# Nanobody mutations against a Gelechioidea fatty-acid binding protein

The target is a cytosolic fatty-acid binding proteins domain-containing protein from Gelechioidea.

Target sequence: MSYLGKEYHLESQENFEAFLDTFGPDAPEAFKKAMLNQKAFLKLVKNGDSYTLYTNSVDNTTKELTFKSGVEFDEQLRGNACKTTITVDGNVVTQVQKFDNGVVMTIKREFTDNQLVATITMSQWDGVAKRIYKA

Starting nanobody, numbered sequentially along the chain: QVQLQESGGGLVQAGGSLRLSCAASGNNLSTYNVGWYRQAPGKEREFVAGIVWGLILYADSVKGRFTISRDNAKNTVYLQMNSLKPEDTAVYYCAAWRVFSRTSYWGQGTQVTVSS

All structures and binding outcomes here are computed predictions, not measurements.

## L57Q+R98N+S104D

Does L57Q+R98N+S104D affect binding to the target? It seems to: predicted binding falls far below that of the starting design, which remains the running best.

Binder L57 originally rests against target A30 and F31, S104 hydrogen-bonds to target D26, and R98 makes only glancing contacts. The mutant cannot be placed reliably, but plausibly glutamine suits the nonpolar patch poorly and aspartate repels target D26.

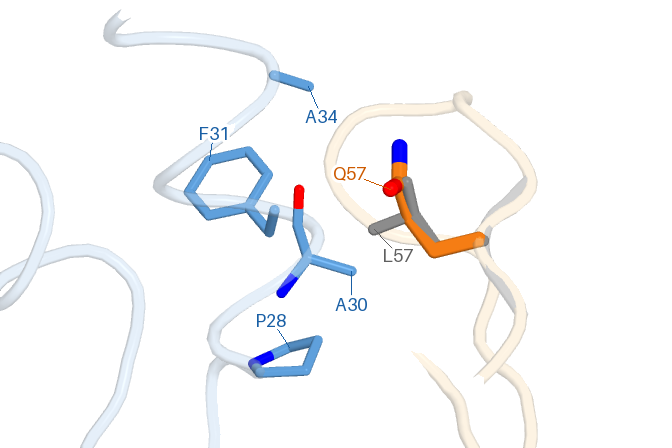
L57Q is overlaid on the earlier pose, with the old side chain gray, the new one orange, and target P28, A30, F31 and A34 blue. In every panel, a dashed line is a polar contact in that particular model; the discussion ignores those that don't recur across predictions.

## V99I+F100Y+S104N

Following V99I+F100Y+S104N, how does the binder compare with the running best? It is predicted to bind far worse.

Binder F100 sits among target F19, F23, F99, V103 and M122, with a backbone hydrogen bond to T22. Tyrosine keeps only M122, perhaps because its hydroxyl is costly to bury. Binder N104 trades the bond to target D26 for packing against P25, while I99 keeps valine's contacts.

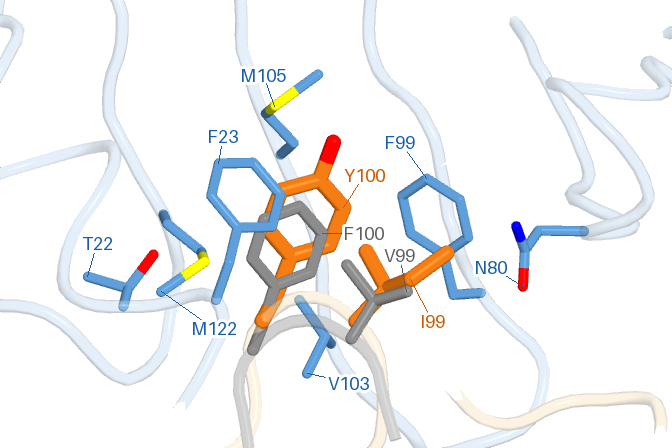
F100Y+V99I is shown with target T22, F23, V103 and M122.

## Y58F+V99Y+F100Y+S104T

Consider Y58F+V99Y+F100Y+S104T. Does it raise, lower or preserve binding? It lowers predicted binding sharply.

Binder Y100 stays in the hydrophobic pocket but lacks the backbone bond to target T22. Binder Y99 shifts toward target L77, N80 and F99, losing its bond to N101, so two tyrosines may crowd CDR3. Binder T104 only grazes target D26, and F58 has no stable contact.

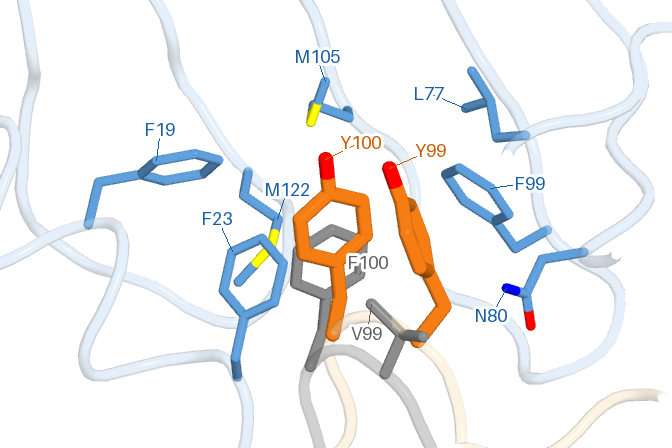
F100Y+V99Y is shown with target F19, F23, L77 and F99.

## L55V+R98K+F100L

Up, down or flat: binding after L55V+R98K+F100L? Up, in the prediction, and this mutant becomes the running best.

Binder K98 forms a salt bridge with target D100, which arginine only brushed. Binder L100 keeps the backbone bond to target T22 and lies against V103, M122 and Q124, while V55 still meets target F31 and V58. CDR1 also gains hydrogen bonds to target A81 and D100. No single mutation can be credited.

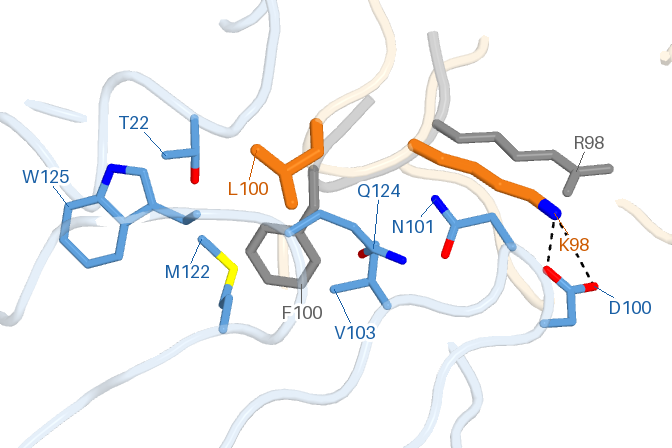
F100L+R98K is shown with target T22, D100, V103 and M122.

## L100T+S104R

How would L100T+S104R change the interaction? It would be expected to weaken it greatly.

No dependable pose emerges to explain this. Threonine offers less nonpolar surface to target V103 and M122 than binder L100 does. Arginine complements target D26 in charge but may be too long to replace binder S104's hydrogen bond.

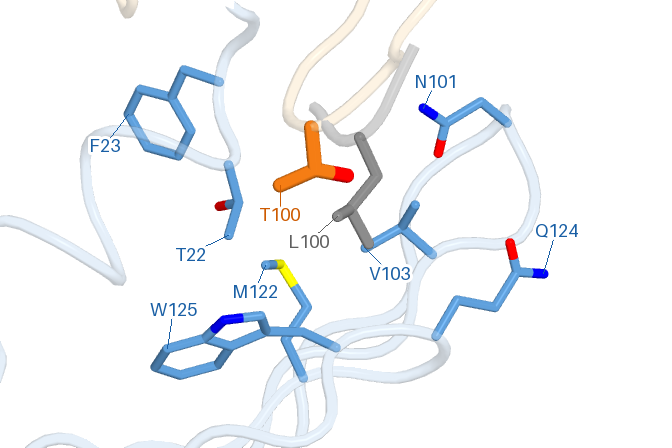
L100T is shown with target T22, V103, M122 and Q124.

## V99I+L100F

Can you tell whether V99I+L100F affects binding? It seems to: modelled binding weakens.

Binder F100 retains target V103 and M122 but loses Q124 and the backbone bond to T22. Binder I99 keeps target F23 and N101 but loses V103 and M122. Enlarging both neighbours together may unsettle the loop.

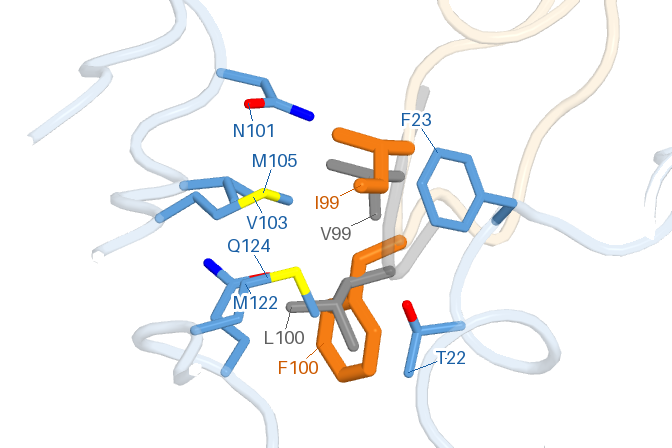
L100F+V99I is shown with target T22, F23, V103 and M122.

## T31Y+V99I

Following T31Y+V99I, how does the binder compare with the running best? It is predicted to bind better, and both mutations carry forward.

Binder Y31 gives up threonine's hydrogen bond to target D100, but lies against A81 and D100 and bonds through its backbone to N80. Binder I99 holds target F23, M122 and N101, and binder G54 gains a backbone bond to target R78. Closer pairing with this target loop may explain the gain.

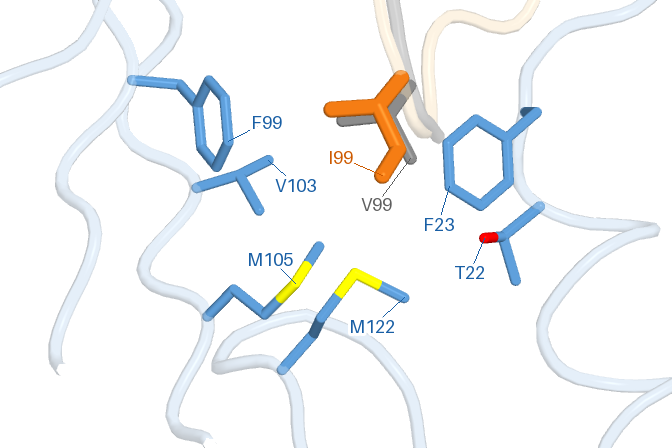
V99I is shown with target F23, F99, V103 and M122.

## Y31L+V55A+L100G

Consider Y31L+V55A+L100G. Does it raise, lower or preserve binding? It lowers computed binding steeply.

All three side chains shrink. Binder L31 loses target N80 and A81, binder A55 loses target F31, and binder G100 keeps only its backbone bond to target T22. Lost packing is the likely cost, and glycine may also loosen CDR3.

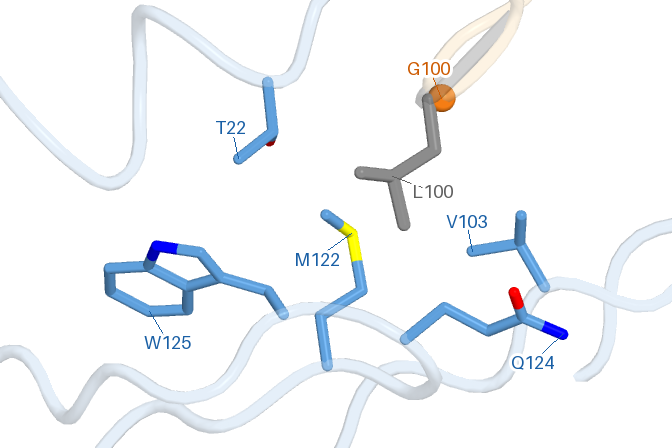
L100G is shown with target T22, V103, M122 and W125.

## N33D+I51L+V52I+G54I

Up, down or flat: binding after N33D+I51L+V52I+G54I? Predicted binding goes up, making this the running best.

Binder I52 adds target P28 to its contact with F31, and I54 exchanges glycine's backbone bond to target R78 for packing against M35. Binder D33 bonds to the backbone of target N80, while L51 hardly engages. Fuller nonpolar coverage by CDR2 is a plausible reason.

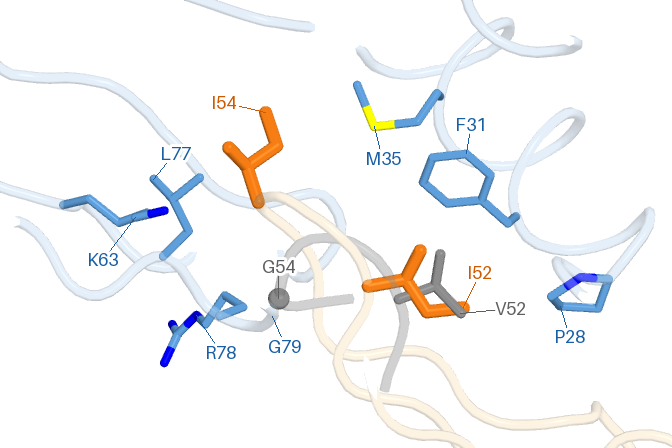
G54I+V52I is shown with target P28, F31, M35 and R78.

## Y31S+D33N+I54G+V55I

How would Y31S+D33N+I54G+V55I change the interaction? It would weaken it, according to the prediction.

Binder S31 and N33 hydrogen-bond to target D100 and N80 respectively, but tyrosine's packing is gone. Binder G54 loses target M35, and W53 loses both M35 and a backbone bond to target R78. Binder I55 reaches M35 instead, apparently without making up the difference.

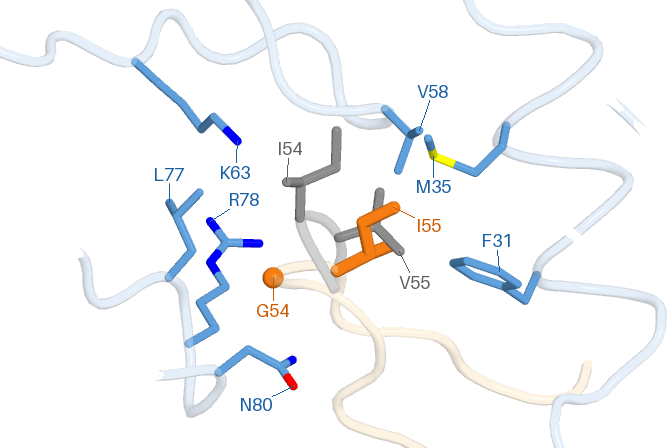
V55I+I54G is shown with target F31, M35, V58 and R78.

## V55L+K98R+L100F

Does V55L+K98R+L100F affect binding? It doesn't appear to: the prediction is about level, and the running best stands.

Binder R98 keeps the salt bridge to target D100, L55 adds target M35, and F100 swaps target V103 for W125. These mutations reverse an earlier favorable set, so that set's advantage seems to depend on the surrounding sequence.

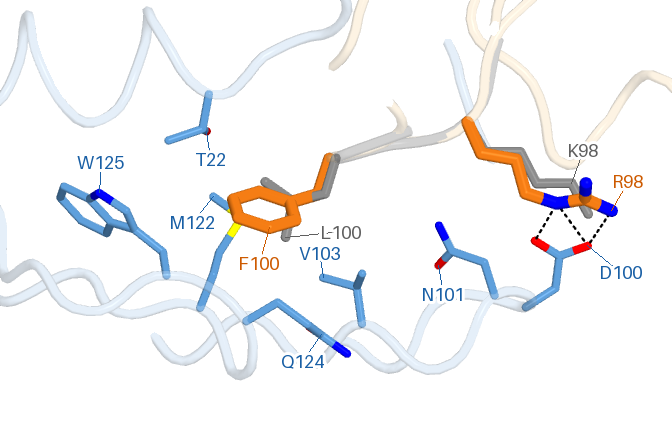
L100F+K98R is shown with target D100, M122, Q124 and W125.

## S30N+I99Q

Following S30N+I99Q, how does the binder compare with the running best? It is predicted to bind comparably and is not carried forward.

Binder N30 keeps the backbone bond to target A81 but loses the one to Q76. Binder Q99 gives up target F99 and V103, retains F23 and N101, and adds M122 and a hydrogen bond to T22, which may offset burying a polar group.

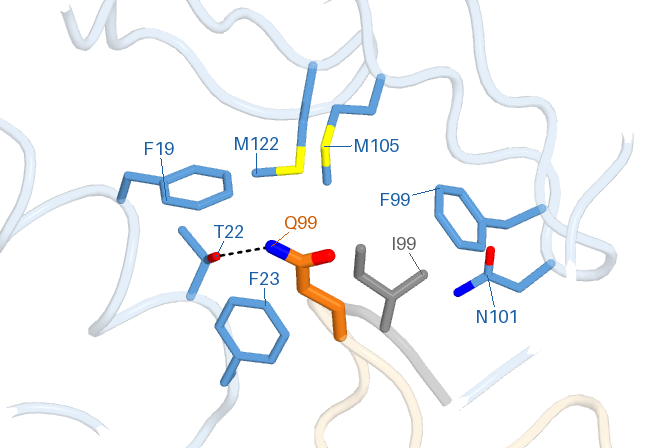
I99Q is shown with target T22, F23, N101 and M122.

## L51E+L57R+S101P

Consider L51E+L57R+S101P. Does it raise, lower or preserve binding? It lowers expected binding by a wide margin.

Binder L57 leans on target F31, whereas L51 and S101 scarcely reach the target. The mutant's placement is uncertain, leaving only conjecture: charge may suit F31 poorly, glutamate may disturb the nanobody's own packing, and proline may distort CDR3.

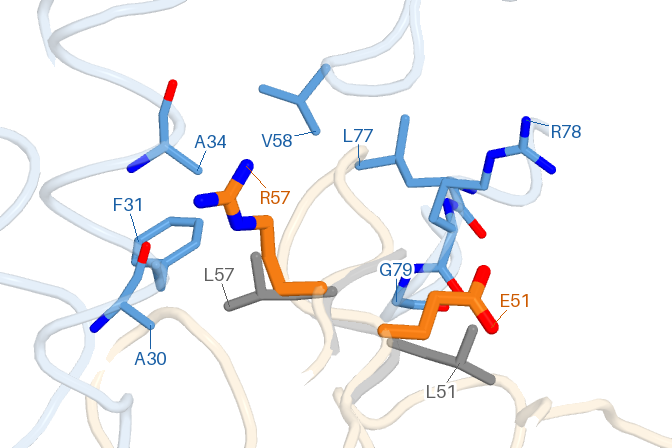
L57R+L51E is overlaid on the earlier pose, with target A30, F31, R78 and G79.

## N28P+L57V+S104Y

Up, down or flat: binding after N28P+L57V+S104Y? Up, as modelled, and the mutant becomes the running best.

Binder V57 touches target A30 as well as F31, so a compact hydrophobe seems to fit this helix. Binder Y104 lies against target P25 and bonds to the backbone of D26, although binder Y37 and W106 lose that residue. Binder position 28 has no lasting contact before or after, so contacts reveal no role for it.

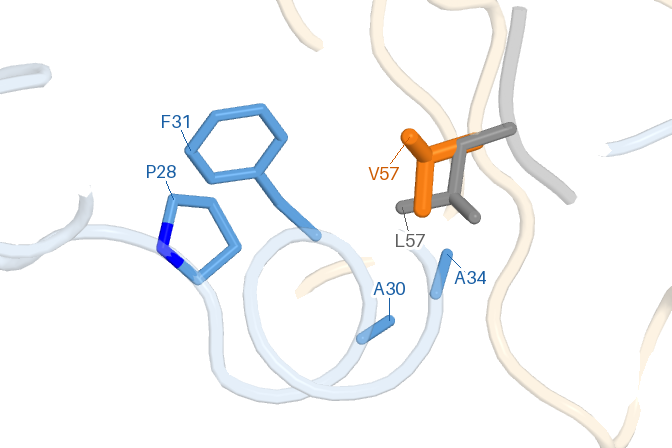
L57V is shown with target P28, A30, F31 and A34.

## S30R+Y104T

How would S30R+Y104T change the interaction? It likely wouldn't: predicted binding is similar, and the running best stays.

Binder R30 keeps serine's bonds to target Q76 and A81, which use the binder's backbone. Binder T104 still meets target P25 but loses the bond to D26, suggesting that this bond is dispensable here.

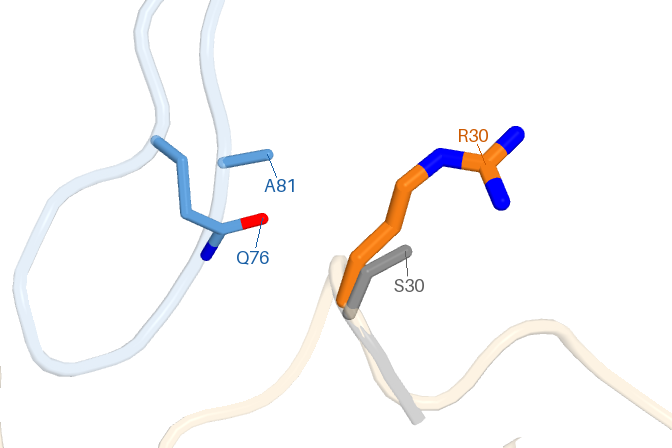
S30R is shown with target Q76 and A81.

## Y32H+I52W+L100Y

Can you tell whether Y32H+I52W+L100Y affects binding? It seems to: predicted binding weakens greatly.

Binder W52 leaves target F23 and spreads onto D26 and A27. Binder Y100 gains target F23 and still hydrogen-bonds to T22, but loses their backbone pairing along with Q124 and W125. Binder H32 stays bonded to target N80. The larger rings may fit poorly despite making contacts.

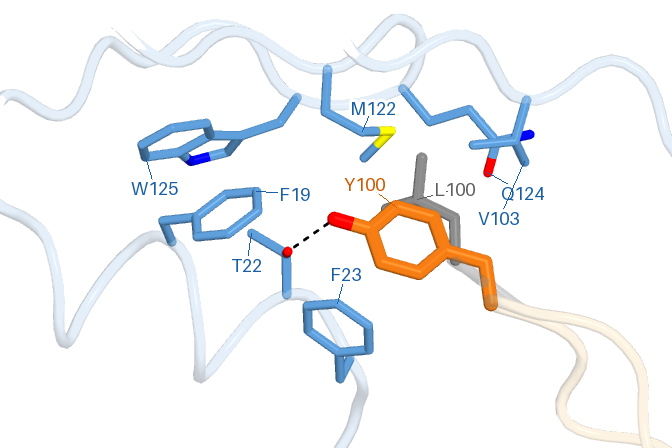
L100Y is shown with target T22, F23, V103 and M122.

## S30Y+L51E+I54D+I99Y

Following S30Y+L51E+I54D+I99Y, how does the binder compare with the running best? It is predicted to bind much worse.

Binder D54 abandons target M35 for L77, R78 and a salt bridge with K63. Binder Y99 trades target V103 and M122 for N80 and M105. Binder Y30 pairs with target N80 and A81, while E51 remains peripheral. These contacts do not clearly explain the drop, though partly burying two acids could be costly.

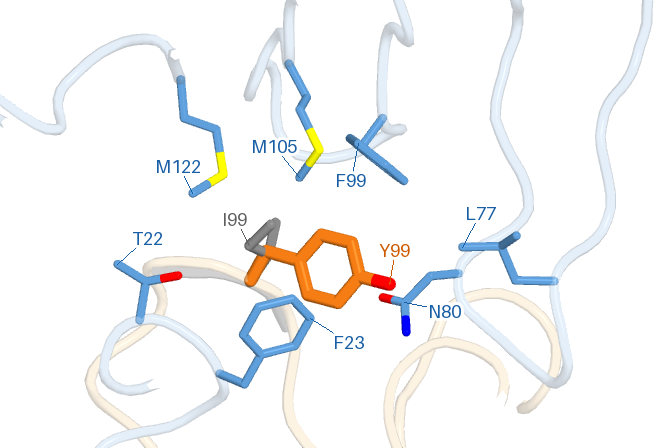
I99Y is shown with target F23, N80, F99 and M105.

## What this target wants

The best design overall combines N28P+T31Y+N33D+I51L+V52I+G54I+L55V+L57V+R98K+V99I+F100L+S104Y and is predicted to bind far better than the start.

Its sequence: QVQLQESGGGLVQAGGSLRLSCAASGNPLSYYDVGWYRQAPGKEREFVAGLIWIVIVYADSVKGRFTISRDNAKNTVYLQMNSLKPEDTAVYYCAAWKILSRTYYWGQGTQVTVSS

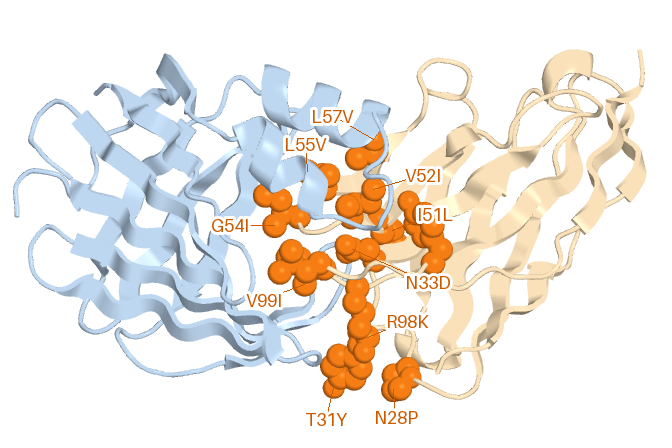
The final complex shows the target in pale blue, the binder in pale orange, and side chains that differ from the start as orange spheres.

In CDR2, the predictions favor aliphatic side chains at binder 52, 54, 55 and 57, covering target P28, A30, F31 and M35. Among them, the unchanged binder W53 reaches target F19, F23 and M105. In CDR1, they favor tyrosine at 31 against target A81 and D100, with neighbours hydrogen-bonding to target N80 and A81. Binder 30 works through its backbone and tolerates several side chains.

In CDR3, they favor a positive charge at binder 98 for target D100, and medium-sized residues such as I99 and L100 that pack around target V103 and M122 with backbone bonds to N101 and T22. Tyrosine or threonine at binder 104 can cover target P25.

The predictions disfavor mutants with tyrosine at binder 99 or 100, small residues at 100, tryptophan at 52, acids at 51 or 54, polar residues at 57, or charge at 104. Every mutation comes in a combination, so these preferences are inferences.